Designing an antibody against a Mesorhizobium MIR domain-containing protein

The target is a MIR domain-containing protein from Mesorhizobium, possibly a single domain of it: MGNFKVEMMDGDAVLKSTEVQSNSDVQAAKSAVTKPVEPGRAGNGSWLRVTHIASGRTSQFRFA

The starting antibody Fv, with its heavy and light chains each numbered sequentially: VH: QVQLPESGPRLVKPSETLSLTCSVSGESISSSRLSLTWIRQHPGKGLEWIGNIFGFGVAFYSPSLKTRLTISIDTSKNQFYLRLNSATAADTAVYYCARGRLRGIRGLVILHGMFVWGQGTTVTVSS VL: DIVMTQSPLSLPVTPGEPASISCRSSQSLKNDIGILLLDWYLQKPGQSPQLLIYLASNRASGVPDRFSGSGSGTYFTLKISRVEAEDVGVYYCMQDKQFESTFGQGTKVEIK

Predicted complex (target, then binder):
């Protein structure tokens, strides 16, 4: 279990941010939103930025 | 002039799905900088935020309703929808839709309040 | 979840006098660039809610100058400099800091 920050992105701007406890960045992303997500950022549009708070590592997710 | 009439059945039986429509006039809902929010108010009680949806189709839900709640958008009909499964008497309320404007500020996109509200629709969940 | 606590819950007022309503959040509503993510709404008797103040201190279009908002981090105040009879109703604060927003429980303002 770790603490993750999940940010909903519109292009490069942050719309919303939340913190969750999760076992992984993938599970953090999936639990924060209602639409399916996949690793990686699509070209334009909306996406998720997930930060593992303790390490500062970031991951990107796109909506399926 | 922008209006948000809510519509749907006023009487819902327990265990059935509560379904409401918010029809938007005076503006297209295909904008990425638009947020629609559903709010309810139980008899004699205060306002309860139940969920929202952004114009690009991502929704967020109140934790207490999350497992039963779906909010969706149909841009071709200029409509937003609320579906609440497995209704109980505790879901009896006036339901409002409300629209907010999102603006970008220094790398953030921020809601500048819900400036337009529907007139509300009363839904009763009863045998 | 951020809990929003309003005080008082009931506020009897005399027309012409000032009134003040407070709202406290369990966590800071200030975002990364210093903006306070707190709005105020009024629900007059028999009506839908209406926006009064957004982002703590900005009056919505058409809202009279007698309404003002202020706050810091976790404590916010709505003031009515001179109450009028049309100001009766229930006032709500709402946070928009988290993915899930929350309302305060409301403050009922009525003529005594």
């Amino acid at each position: 279990m770790g603490n993750f920050k999940v940010e909903m992105m519109d292009g490069d701007a942050v719309l919303k941010s939340t913190e969750v406890q999760s076992n992984s960045d993938v599970q953090a992303a999936k639990s924060a939103v209602t639409k399916p997500v996949e690793p990686g950022r699509a070209g334009n549009g909306s996406w998720l930025r997930v930060t593992h708070i303790a390490s500062g590592r970031t991951s990107q997710f796109r909506f399926a | 002039q922008v209006q948000l009439p809510e519509s749907g059945p006023r009487l819902v039986k327990p265990s059935e799905t509560l379904s409401l429509t918010c029809s938007v006039s005076g503006e297209s809902i295909s904008s990425s900088r638009l947020s629609l929010t559903w709010i309810r108010q139980h008899p004699g009680k205060g306002l309860e935020w139940i969920g929202n949806i952004f114009g690009f189709g991502v929704a967020f839900y109140s934790p207490s309703l999350k497992t039963r709640l779906t909010i969706s958008i149909d841009t071709s009909k200029n409509q937003f929808y609320l579906r609440l499964n497995s209704a109980t008497a505790a879901d009896t309320a006036v339901y409002y839709c409300a629209r907010g404007r999102l603006r970008g500020i220094r790398g953030l996109v921020i809601l500048h309040g819900m400036f337009v509200w529907g007139q509300g629709t009363t839904v009763t969940v009863s045998s | 979840d951020i809990v929003m606590t309003q005080s008082p819950l009931s506020l009897p007022v005399t027309p012409g006098e000032p009134a003040s309503i407070s709202c406290r959040s369990s966590q800071s509503l200030k975002n990364d660039i210093g903006i306070l993510l707190l709005d105020w709404y009024l629900q007059k008797p028999g009506q839908s809610p209406q926006l009064l103040i957004y982002l703590a201190s900005n009056r919505a279009s058409g809202v009279p100058d007698r309404f003002s908002g202020s706050g810091s981090g976790t404590y916010f105040t709505l003031k009515i400099s001179r109450v009028e009879a049309e100001d009766v109703g229930v006032y709500y604060c709402m946070q928009d800091k988290q993915f899930e927003s929350t309302f305060g429980q409301g403050t009922k303002v009525e003529i005594k």

All structures and binding outcomes here come from computer prediction, and none has been measured.

What does the replacement light D96->E do to binding? It is predicted to impair it. In the parent, the best design so far, this CDR-L3 aspartate forms a salt bridge with target K16. Glutamate keeps the charge but is one carbon longer, which may spoil the fit. The variant's position on the target is too uncertain to confirm that.

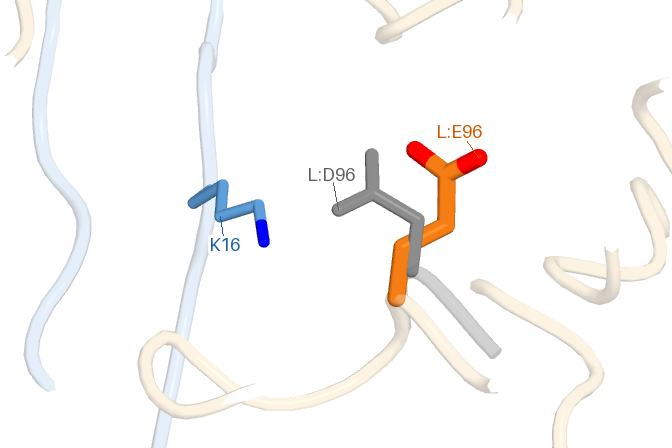
Light D96->E beside target K16, with the old side chain gray, the new one orange and the target's residues blue. Dashes in these pictures mark polar contacts in a single prediction; a bond that most other predictions lack is treated as absent in the text.

Which way does affinity move with heavy V109->W? In the model, it stays put. Both residues at this CDR-H3 position rest against target L15 and make a backbone hydrogen bond with target V14. Tryptophan also reaches target A13, but heavy F54 loses touch with L15, so gain and loss may cancel.

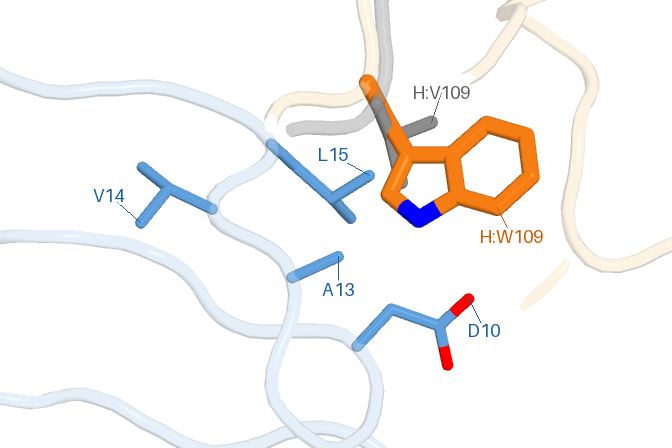
Heavy V109->W with target D10, A13, V14 and L15.

Is it true that heavy V58->E boosts affinity? No, predicted affinity stays level. Glutamate keeps this CDR-H2 valine's packing against target M8 and F63 and adds a salt bridge to target K35, while heavy A59 loses its backbone hydrogen bond to target T34. Surface salt bridges compete with water and often bring little net gain.

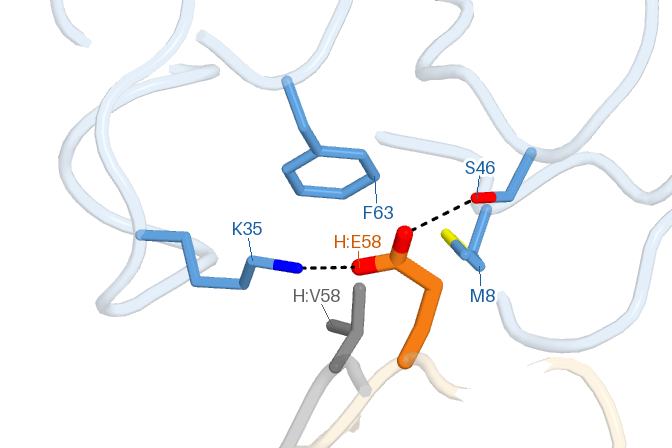
Heavy V58->E with target M8, K35, S46 and F63.

Do heavy R33->K and heavy G107->K together bring stronger binding? No, modelled binding roughly matches the parent's. In CDR-H1, the shorter lysine fails to keep arginine's salt bridge with target D10, which suggests the bridge is dispensable. In CDR-H3, position 107 retains its hydrogen bond with target V14, a link between backbones that needs no particular side chain.

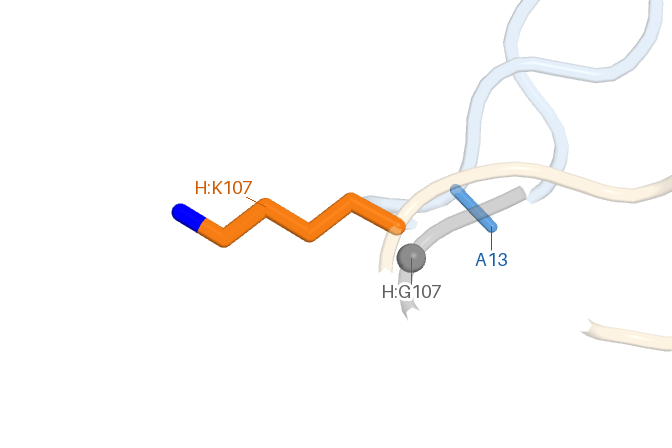
Heavy G107->K near target A13.

What's the verdict on heavy A59->Q with heavy L102->G? Neutral, with binding expected to be much the same. In CDR-H2, alanine's backbone hydrogen bond to target T34 gives way to a glutamine that only grazes T34 and K35. In CDR-H3, glycine gives up leucine's contact with target L15, perhaps tolerably because other residues also cover L15.

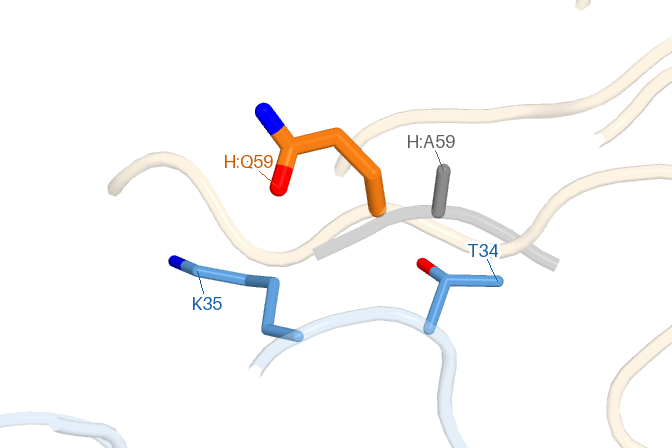
Heavy A59->Q beside target T34 and K35.

How do heavy F56->V and heavy Y61->K, both in CDR-H2, affect binding? They leave it about unchanged in the prediction. Phenylalanine spans target M8, L15 and S46, whereas the smaller valine reaches only S46. Lysine lies against target T34 as tyrosine does. The contacts do not explain why the lost packing costs so little.

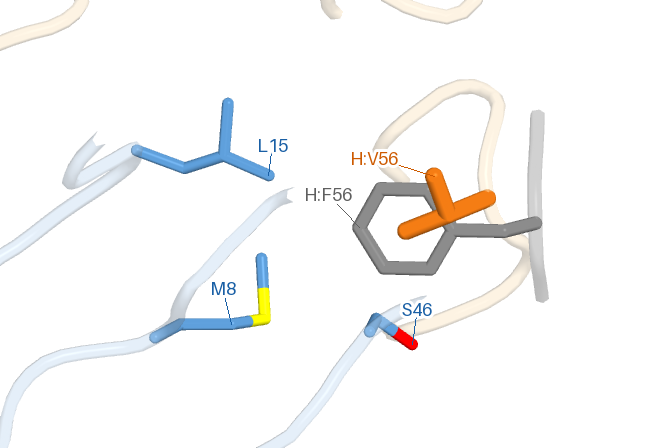
Heavy F56->V with target M8, L15 and S46.

Where does light Q98->D take affinity? Essentially nowhere, by the computation. This CDR-L3 position keeps its backbone hydrogen bond to target K16, and aspartate adds a hydrogen bond to target T18. The new bond may merely replace one that threonine would make with water.

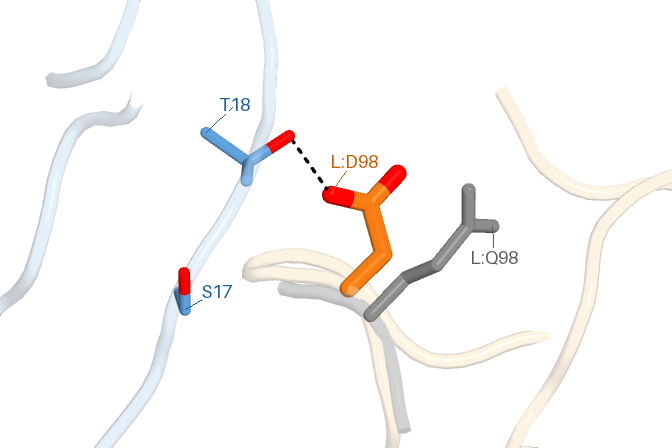
Light Q98->D beside target S17 and T18.

Would heavy F54->Y with heavy F115->D raise affinity? Yes, predicted affinity goes up, and this variant becomes the parent. In CDR-H2, phenylalanine sits against target L15 and K16, while tyrosine sits against M8 and L15, two hydrophobic partners that suit its ring. Position 115 in CDR-H3 has no lasting target contact either way, but could affect the loop's shape. Neither replacement can be credited alone.

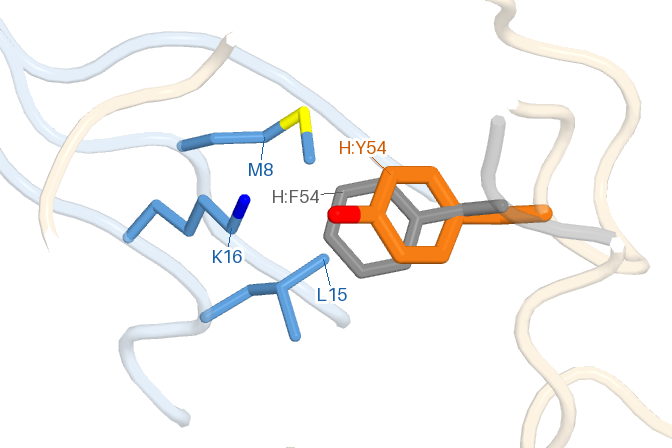
Heavy F54->Y with target M8, L15 and K16.

Does heavy L108->Y give stronger binding than the parent has? Yes, much stronger binding is predicted, and the replacement is carried forward. Leucine and tyrosine both lie against target V14 from CDR-H3, and the broad ring may cover that valine better or steady the loop. The contacts do not account for so large a gain, and light F99 even loses touch with target M8 and V33.

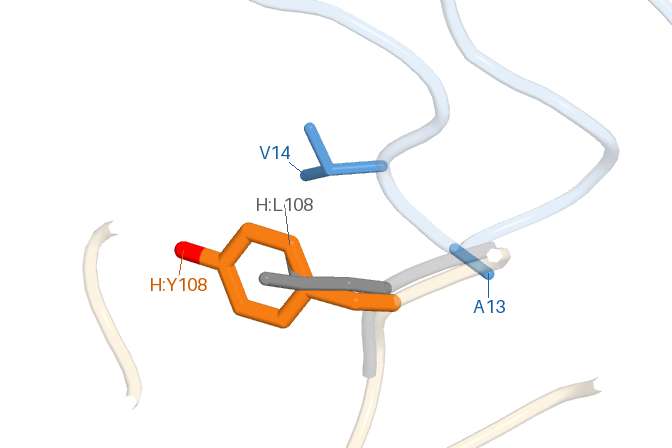
Heavy L108->Y beside target A13 and V14.

What should we make of heavy Y54->E with heavy Y108->T? The pair is very unfavourable, with far weaker modelled binding. The tyrosines pack against target L15 and V14 respectively, whereas glutamate only brushes L15 and K16, and threonine A13 and V14. Heavy L102 also leaves L15, heavy G107 loses its hydrogen bond with V14, and light Q98 loses its bond to K16, although light F99 regains target M8. Smaller, more polar side chains seem to loosen the hold on this strand, but their separate shares are unknown.

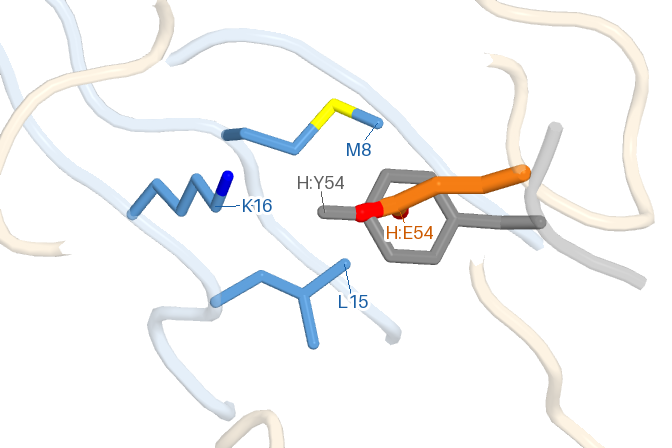
Heavy Y54->E with target M8, L15 and K16.

What do heavy F56->W and heavy G107->F do to binding? They are predicted to weaken it. Tryptophan keeps phenylalanine's contacts with target L15 and S46 and adds a hydrogen bond to S46, but loses M8. Position 107 keeps its backbone bond with target V14. Either bulky ring might fit poorly, though the earlier valine at 56 and lysine at 107 suggest that neither losing M8 nor giving up glycine is explanation enough.

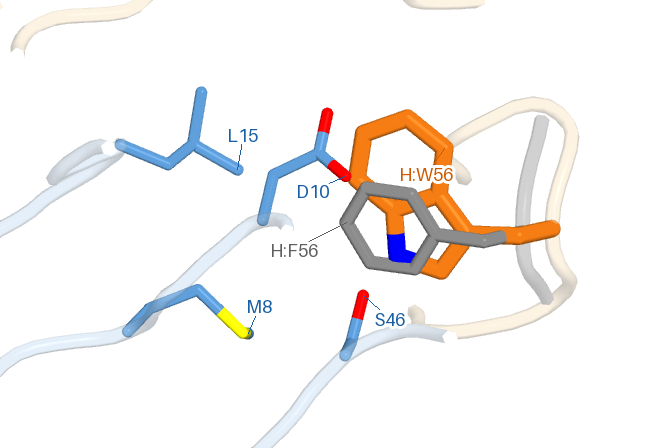
Heavy F56->W with target M8, D10, L15 and S46.

In which direction does affinity go with heavy G55->H and heavy F60->L? Computed affinity moves upward, making this variant the new parent. Histidine lightly touches target D10, where glycine has no regular contact, and leucine keeps phenylalanine's contact with target M8 but drops V33. Meanwhile heavy Y54 regains M8 after having drifted from it, heavy F56 reaches D10, and light D96 adds a backbone hydrogen bond to target K16. The two CDR-H2 replacements may jointly let the loop seat better.

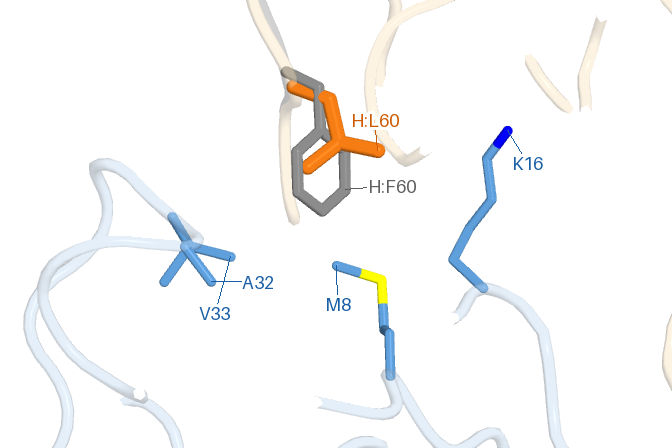
Heavy F60->L with target M8, K16, A32 and V33.

Is it true that light Q98->G increases affinity? No, it is expected to stay level. The backbone hydrogen bond to target K16 survives without any side chain. With glutamine, aspartate and glycine faring alike, this position appears to work through its main chain.

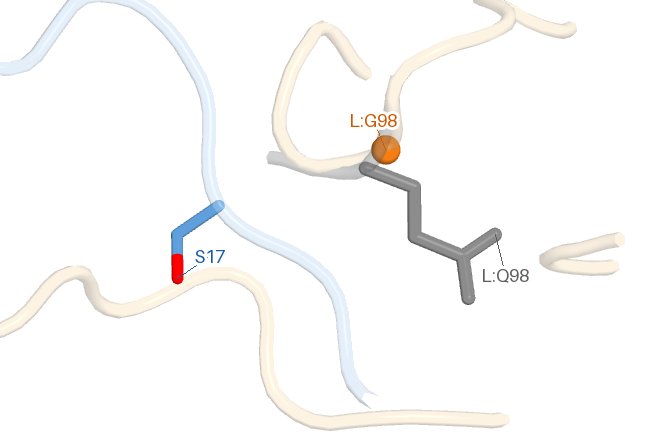
Light Q98->G beside target S17.

Does combining heavy G104->L with light Q98->G strengthen binding? No, predicted binding is on a par with the parent's. In CDR-H3, leucine just reaches target A13, with which glycine has no steady contact. Light G98 again keeps the bond to target K16, while light F99 gives up a contact with target V33 at no evident cost.

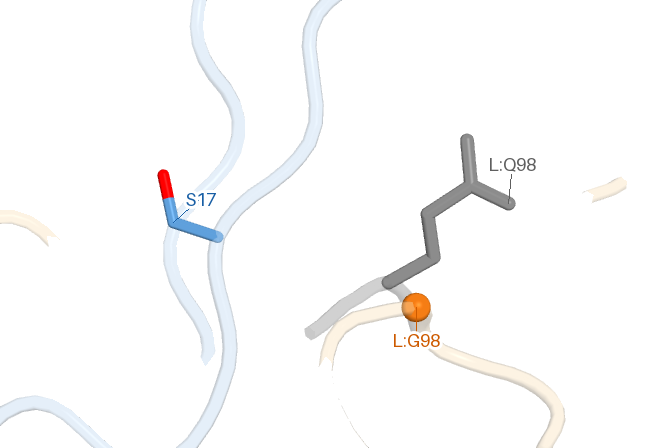
Light Q98->G, one of the paired replacements, near target S17.

What's the verdict on heavy G104->L alone? Neutral, as modelled binding hardly changes. Leucine again only skims target A13, probably burying too little surface to matter.

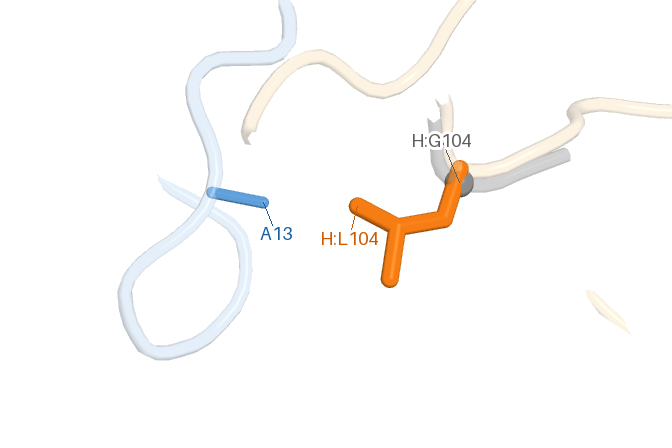
Heavy G104->L beside target A13.

How does light L37->M affect binding? It leaves predicted binding about where it is. Neither hydrophobic side chain at this CDR-L1 position stays in contact with the target, so the swap has little to act on.

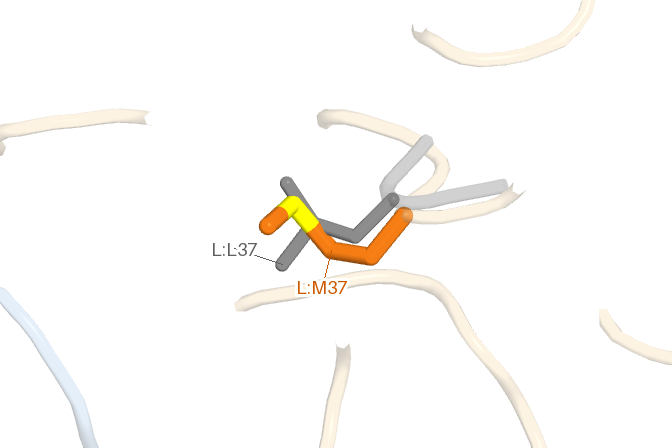
Light L37->M, with no target residue close enough to be drawn.

The best design overall carries heavy F54->Y, G55->H, F60->L, L108->Y and F115->D, with the light chain unchanged. It is predicted to bind far better than the starting antibody, and its interface is modelled with confidence: VH: QVQLPESGPRLVKPSETLSLTCSVSGESISSSRLSLTWIRQHPGKGLEWIGNIYHFGVALYSPSLKTRLTISIDTSKNQFYLRLNSATAADTAVYYCARGRLRGIRGYVILHGMDVWGQGTTVTVSS VL: DIVMTQSPLSLPVTPGEPASISCRSSQSLKNDIGILLLDWYLQKPGQSPQLLIYLASNRASGVPDRFSGSGSGTYFTLKISRVEAEDVGVYYCMQDKQFESTFGQGTKVEIK

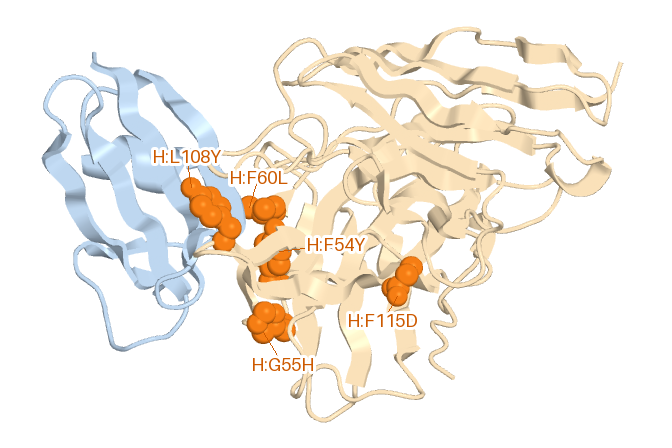
The whole final complex, with the target pale blue, the binder pale orange and the side chains that differ from the start as orange spheres.

The predictions favor a binder that grips the target strand from V14 to K16 and covers neighbouring M8. Heavy 107 and 109 pair with the backbone of V14, while tyrosine at heavy 108, the clearest single gain, packs against that residue. In CDR-H2, the favored set is aromatic Y54 and F56 over target M8 and L15, with L60 on M8 and H55 alongside. On the light chain, the short acidic D96 pairs with target K16, position 98 supplies a backbone bond, and F99, never varied here, spreads across target V6, M8, K16 to T18, A32 and V33.

The predictions argue against lengthening light D96 to glutamate, putting smaller polar residues at both heavy 54 and 108, or combining tryptophan at heavy 56 with phenylalanine at heavy 107. Extra contacts with target A13, T18 or K35 bring no clear predicted gain. Light D32 remains close to the like-charged target E7, a possible repulsion that no variant tests.